# Editing a nanobody against an Amycolatopsis anti-sigma factor antagonist

The target is an anti-sigma factor antagonist from Amycolatopsis.

Target sequence: MTTDEGATRSATASVVRTEASGDSGRVLLLGEIDHGAVDQLDQAVEKLLGSGVIHLVLDFEGLNFFDSACISALIRAKTSAEEQGGTVKLANVDRYARRILDITGLLGSFTIEGEESPSARA

Starting nanobody, numbered sequentially along the chain: QVKLEESGGGLVQAGGSLRLSCAASGRTSSIALVGWFRQTPGKERELVAAIWWRSGIAHYADSVKGRFTISRDNAKSTVYLQMNSLKPEDTAVYYCAALRRGEADLYWGPGTQVTVSS

Predicted starting complex, target first:
């Protein structure tokens, strides 16, 4: 397991963990990611892309809360990976997160693995 | 619970403008996003615009970019949709919808009719 910050079980919560194999990486989103924590996500993505990873999966399983700052970071990650010829996928997107992506018009901008992504507009 | 009421709809000539209002009441502090949707008979509702309650960051459907502006006034718990350069194809019932933090289901207003004549 590789992390890009020094959190263990400290009061300063880690909002990301990363795993890499070859040119692929997985970013585990953890806890709450808002404007105060989003830099950890940006830095984790930058580190993975700088190490030769170009295919990212952003995993929502451990994510309890996110807002517009996190959405912006997801878009930055997608743009950065695609500039290097790679991809970004989202995994374990729950119903609340899917609704946010749908309302913000971004549901079609991301490939979501782990379950089908029907239109939430009905 | 969140309750939404739209106002400001009506009949307008093509090229004209209308401003829709969506007044929110109840547990408005938990609102994450507010959106405007529209529906014509026989079709499903489609997103027009959405705004993040706290940050004010807005999102727009391609068909309305440059013509419509969504905004909010948190002090009045109200979201607005300014619709300029209206076209007959903008004719629809416009619905306000709110998404509360942690909930997947939307709270909907009753809708307001917008009719754009040529």
């Amino acid at each position: 397991m590789t992390t890009d910050e020094g959190a263990t079980r400290s009061a300063t919560a880690s909002v990301v963990r990363t795993e890499a194999s070859g040119d692929s990486g997985r970013v585990l989103l953890l806890g709450e990611i808002d404007h105060g924590a989003v830099d950890q996500l940006d830095q984790a993505v930058e580190k993975l892309l700088g190490s030769g990873v170009i295919h990212l999966v952003l995993d929502f399983e451990g994510l309890n809360f996110f807002d517009s700052a996190c959405i912006s970071a997801l878009i930055r990650a997608k743009t950065s990976a695609e500039e290097q010829g790679g991809t970004v996928k989202l995994a374990n997107v729950d119903r609340y997160a899917r609704r946010i992506l749908d309302i913000t018009g971004l549901l079609g901008s991301f490939t979501i693995e782990g379950e089908e992504s029907p239109s939430a507009r009905a | 619970q969140v309750k939404l009421e739209e106002s400001g709809g009506g009949l307008v000539q093509a090229g004209g403008s209308l401003r829709l209002s969506c007044a929110a009441s109840g547990r408005t502090s938990s609102i994450a996003l507010v959106g405007w949707f529209r529906q014509t008979p026989g079709k499903e509702r489609e997103l027009v615009a959405a705004i993040w309650w706290r940050s004010g960051i807005a999102h727009y459907a391609d068909s309305v970019k440059g013509r419509f502006t969504i905004s909010r006034d948190n002090a009045k718990s109200t979201v607005y949709l300014q619709m300029n350069s209206l076209k007959p194809e903008d004719t629809a019932v416009y619905y306000c919808a709110a998404l509360r933090r942690g909930e997947a289901d939307l709270y909907w207003g009753p809708g307001t009719q917008v009719t754009v004549s040529s």

The structures are computed, and every effect on binding comes from how a prediction model scores the interface, not from measurement.

## A104Q

The A104Q design, edited in CDR3, scores below the starting sequence. A104 lies against the target's helical R95, and its backbone hydrogen-bonds to the target's R99. Glutamine keeps both interactions and adds a hydrogen bond to R95, so the contacts do not explain the decline. Possibly an exposed hydrogen bond does not repay the cost of ordering a longer side chain. The alanine stays.

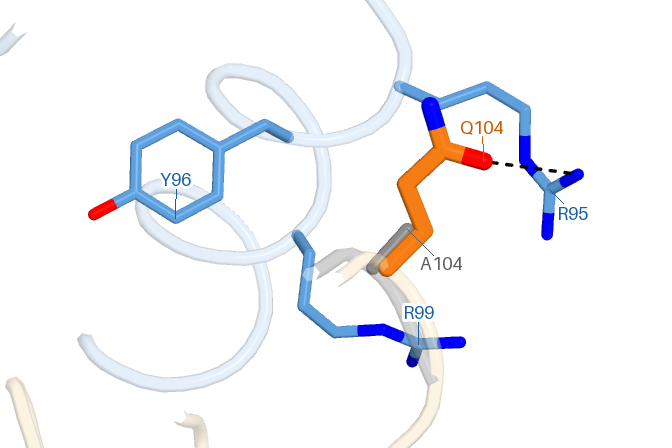
A104Q beside the target's R95, Y96 and R99, with the old side chain gray, the new one orange and target residues blue, as in the other close-ups. Each close-up shows one of several predicted models, with close polar atoms joined by dashes; a bond that most other predictions lack is treated as absent in the text.

## R101L

With R101L, also in CDR3, the score is essentially unchanged. The arginine rests on F65 in a target loop, whereas leucine only grazes F65 and the target's Y96. Giving up both the charge and the closer fit costs nothing evident, which suggests that little depends on this side chain. The edit is not adopted.

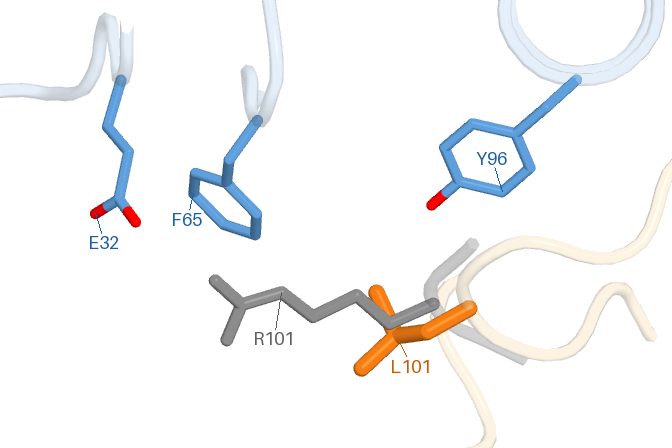
R101L with the target's E32, F65 and Y96.

## W52H

The CDR2 edit W52H is predicted to weaken binding. The tryptophan spans the target's D67, S68, I100 and T104, linking a loop and the adjoining helical surface. Histidine retains only S68, although the nanobody's R54 picks up a contact with the target's F65. The smaller, more polar ring probably cannot cover what the indole covers, and W52 remains.

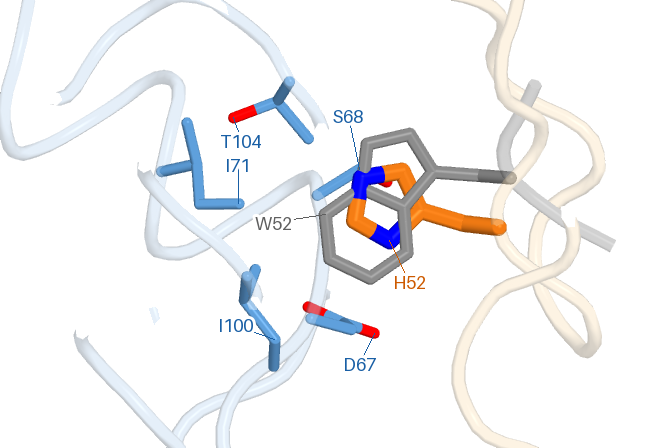
W52H with the target's D67, S68, I71, I100 and T104.

## L33F and L99V

Combining L33F in CDR1 with L99V in CDR3 gives a design far inferior by the score. In the parent sequence, both leucines meet the target's I100 and I103, and L99 also reaches the target's Y96 and R99. The variant cannot be placed reliably on the target, so there are no new contacts to read. Phenylalanine may crowd this hydrophobic patch, and valine may fall short of it, but their effects cannot be separated. Both edits are dropped.

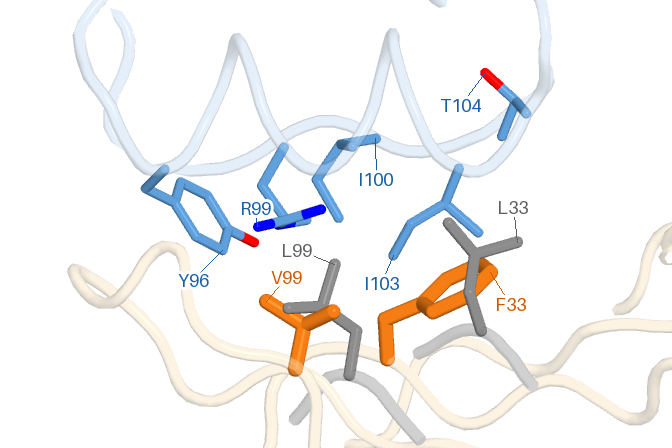
L33F and L99V with the target's Y96, R99, I100, I103 and T104.

## G35A

G35A, at the end of CDR1, is predicted to strengthen binding. Glycine makes no consistent contact with the target, while the new methyl group brushes the target's I103 and the nanobody's L99 loses its contact there. That exchange is too modest to explain the gain by itself. Alanine may fill a small gap or steady the nanobody's backbone. This design becomes the parent sequence.

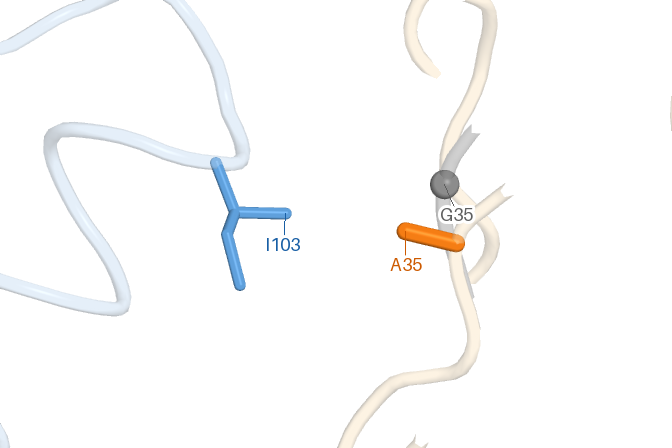
G35A next to the target's I103.

## A32L

The CDR1 edit A32L yields a design that scores above the new parent sequence. Alanine just skims the target's Y96, but leucine extends to the target's F65 and I100, hydrophobic partners well suited to it.

The neighbors adjust too. The nanobody's L33 gains the target's T104, and in CDR3 the target's Y96 exchanges its contact with L99 for one with A104 and a hydrogen bond to the G102 backbone. The benefit plausibly comes from both added nonpolar contact and this reseating of the loops. A32L joins G35A in the parent sequence.

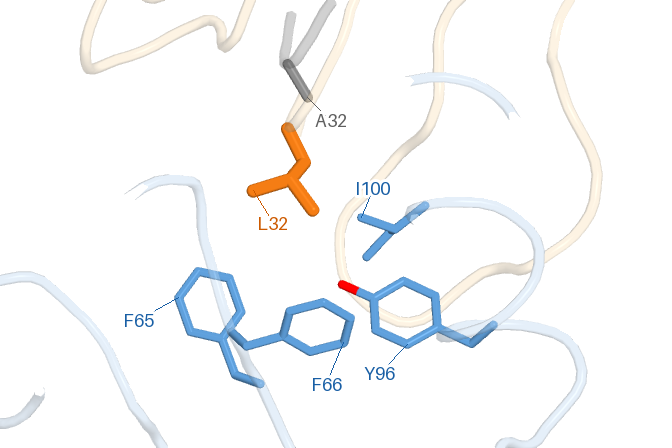
A32L with the target's F65, F66, Y96 and I100.

## L33W and A104I

Together, L33W and A104I score far below the parent sequence. There, L33 nestles against the target's I100, I103 and T104, while A104 sits by the target's R95 and Y96 with its backbone bonded to R99. After the edits, the model finds no dependable arrangement for the complex. Each adds bulk at a position already in contact, so crowding is a reasonable guess, though neither can be blamed individually. Neither is carried forward.

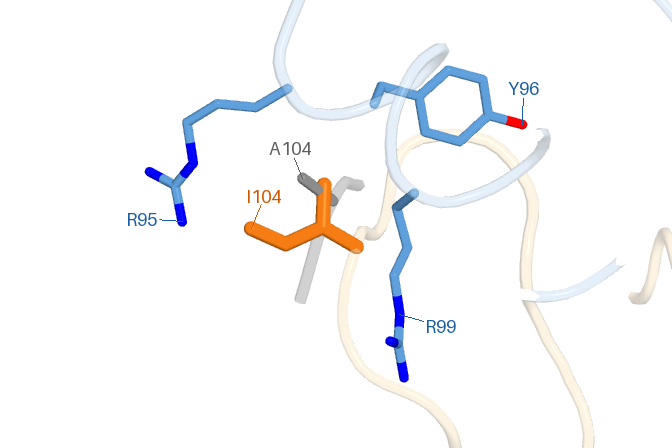
A104I, one edit of this pair, with the target's R95, Y96 and R99.

## R101K and L106D

The CDR3 pair R101K and L106D is predicted to weaken binding. In the current parent sequence, R101 forms a salt bridge with the target's E32 as well as touching F65, and lysine keeps only F65. L106 lies along the target's R99, and aspartate turns that contact into a salt bridge. Meanwhile, the nanobody's A104 loses its backbone hydrogen bond to that arginine, and its A35 and F37 settle against the target's I103.

The new charge pair may draw the arginine away from the CDR3 backbone, but the two edits are not tested separately. Both are discarded.

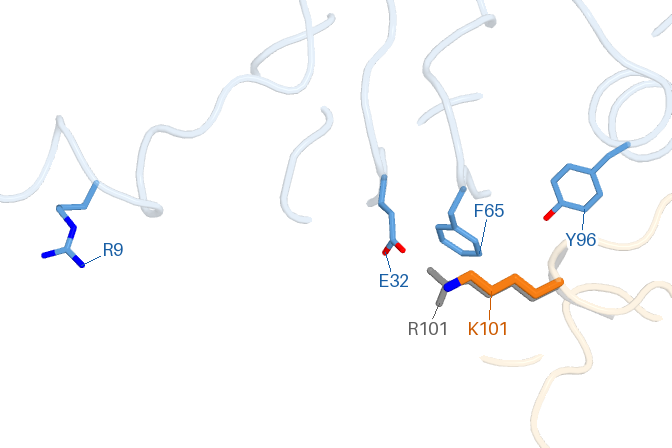
R101K, one edit of this pair, with the target's R9, E32, F65 and Y96.

## L33T

On its own, L33T is far inferior by the score. Leucine's contacts with the target's I100, I103 and T104 shrink to a glancing touch on I103, and closer contact between the nanobody's A35 and that isoleucine does not compensate. Threonine is shorter and carries a hydroxyl, so it likely leaves this largely nonpolar surface poorly covered. L33 is retained, and this design shows that the position is sensitive in its own right.

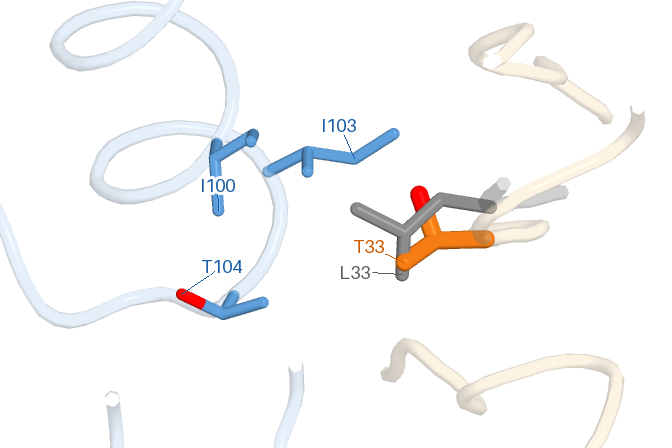
L33T with the target's I100, I103 and T104.

## R101P

R101P scores about level with the parent sequence. Proline preserves the contact with the target's F65 but gives up the salt bridge to E32, and the nanobody's L32 slips off the target's I100. As with the earlier leucine, the arginine appears dispensable, and CDR3 seems to accept proline's restricted backbone. The parent sequence is unchanged.

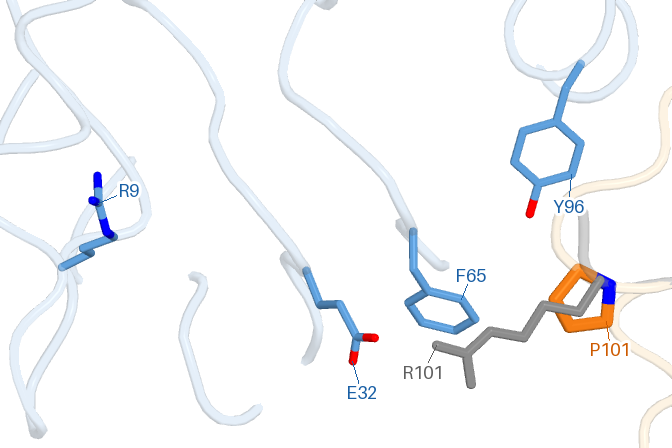
R101P with the target's R9, E32, F65 and Y96.

## W52L and H59T

Editing CDR2 with both W52L and H59T is predicted to weaken binding greatly. In the parent sequence, W52 now covers the target's I71 along with D67, S68, I100 and T104, and H59 also leans on T104. The variant has no trustworthy docked structure. Both edits replace a ring with a smaller side chain near T104, but this design cannot tell us which matters more. The pair is rejected.

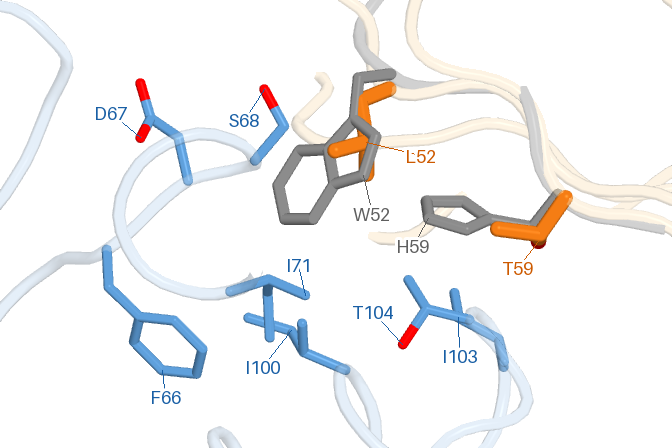
W52L and H59T, laid onto the parent sequence's pose, with the target's F66, D67, S68, I71, I100, I103 and T104.

## W52L

W52L alone also scores far below the parent sequence. Again the complex is too uncertain to interpret, so removing the tryptophan is enough to reproduce the previous loss, and the effect of H59T remains unknown. Leucine is hydrophobic and histidine is aromatic, yet neither substitutes. The likely requirement is the indole's broad, flat face, reaching from the target's D67 to T104. W52 stays.

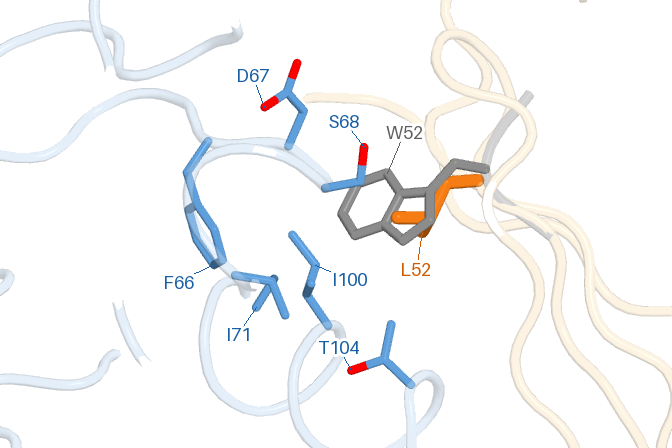
W52L, laid onto the parent sequence's pose, with the target's F66, D67, S68, I71, I100 and T104.

## L99I

The conservative CDR3 edit L99I is inferior by the score. Leucine contacts the target's R99, I100 and I103. Isoleucine keeps R99 and picks up Y96 but leaves both target isoleucines, while the nanobody's A35 and F37 close in on I103. Since the volume is the same, shape is the probable cause: branching nearer the backbone seems to direct the side chain away from the hydrophobic patch. The leucine is kept.

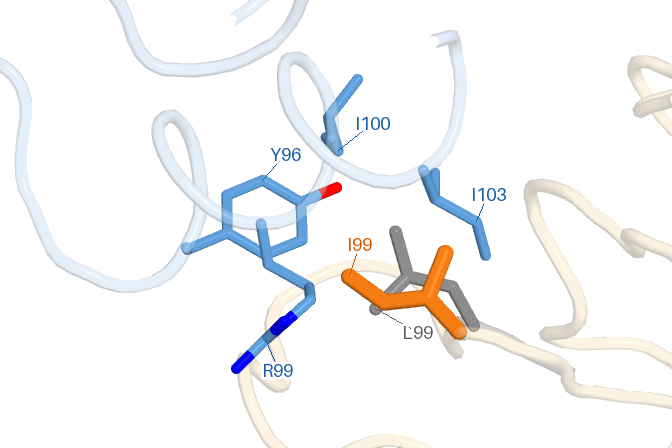
L99I with the target's Y96, R99, I100 and I103.

## L32R

With L32R in CDR1, the design falls far below the parent sequence in score. Arginine still meets the target's F65 and adds hydrogen bonds to the F66 backbone and to Y96, but it loses I100.

The disturbance spreads across the nanobody. W52 leaves the target's I71, S55 loses its hydrogen bond to S68, and R101 leaves F65. In exchange, A35 and F37 gain the target's I103, and L99 gains Y96. Accommodating a long, charged side chain among hydrophobic residues probably shifts the interface at a cost the new bonds cannot offset. The edit is not taken up.

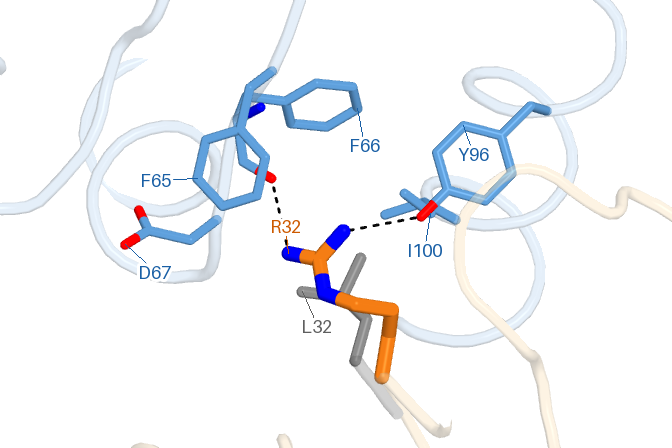
L32R with the target's F65, F66, D67, Y96 and I100.

## I57M and R101P

Pairing I57M in CDR2 with R101P in CDR3 gives a design superior by the score. Methionine touches the target's S68, just as isoleucine does. Proline again keeps the target's F65 and forfeits E32, and the nanobody's L32 again loses the target's I100. The framework residue F37 gains the target's I103.

Because R101P alone makes no appreciable difference in the same parent sequence, the gain points to I57M, either by itself or in concert with proline. A flexible, unbranched side chain may fit better over S68, though the contacts do not establish this. Both edits enter the parent sequence.

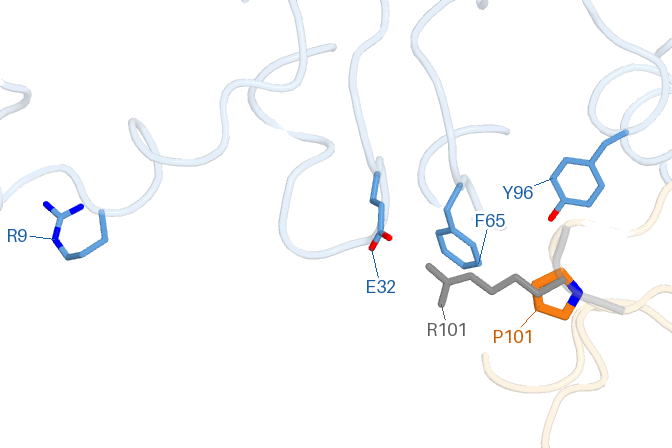
R101P, one edit of this pair, with the target's R9, E32, F65 and Y96.

## L106M

L106M leaves predicted binding about the same. In this parent sequence, the CDR3 leucine lies against the target's R99 and I103, and methionine does likewise. Either nonpolar side chain seems able to cover the isoleucine and the aliphatic stretch of the arginine. L106 is retained.

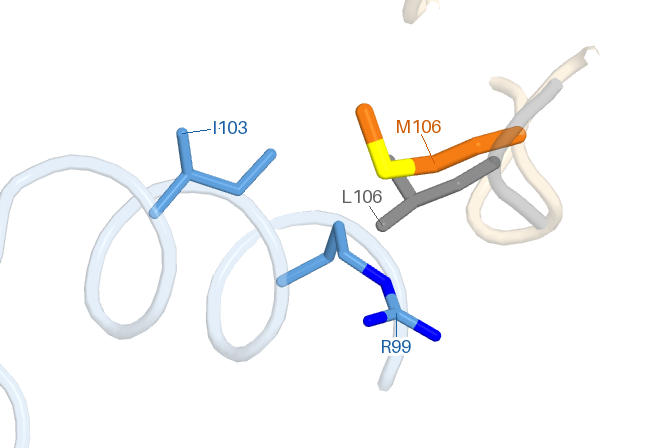
L106M with the target's R99 and I103.

## The resulting nanobody

The best design carries A32L, G35A, I57M and R101P. It scores far above the starting sequence, and its interface is predicted with confidence.

Final sequence: QVKLEESGGGLVQAGGSLRLSCAASGRTSSILLVAWFRQTPGKERELVAAIWWRSGMAHYADSVKGRFTISRDNAKSTVYLQMNSLKPEDTAVYYCAALRPGEADLYWGPGTQVTVSS

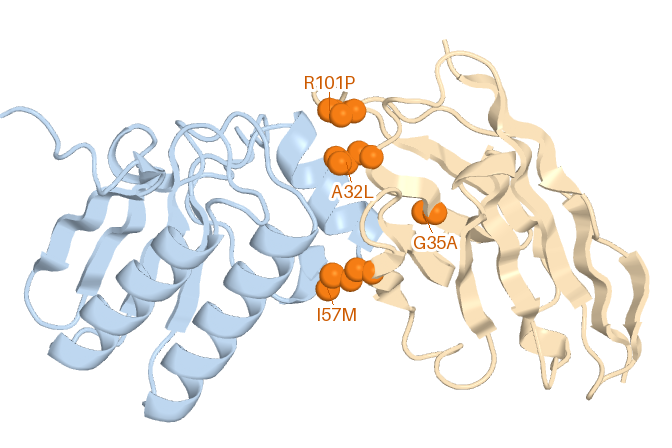
The whole final complex, with the target pale blue, the nanobody pale orange and the side chains that differ from the start as orange spheres.

## What this target wants from a binder

The predictions favor close, mostly nonpolar coverage of the target's helical I100, I103 and T104, extending to I71 and the loop residue F65. The nanobody's W52, L33 and L99 appear to carry this interface. Position 52 does best with a broad indole, and positions 33 and 99 with leucine's reach and shape. Leucine at 32 covers the target's F65, while alanine at 35 joins the framework's F37 and L47 around I103.

Around that core, the modelled complex has the nanobody's S55 hydrogen-bonded to the target's S68, with M57 alongside. The CDR3 backbone bonds to the target's Y96 and R99, and the nanobody's D105 pairs with R95. The predictions favor keeping alanine at 104, accept leucine or methionine at 106, and tolerate arginine, leucine or proline at 101.

They argue against shrinking W52, putting threonine at 33, moving the branch at 99 or introducing arginine at 32. Large aromatics at 33 are suspect, although they appear only in paired edits. Extra polar bonds should not be pursued at the expense of fit, since designs that gain them through the side chains at 32, 104 or 106 all score below their parent sequences.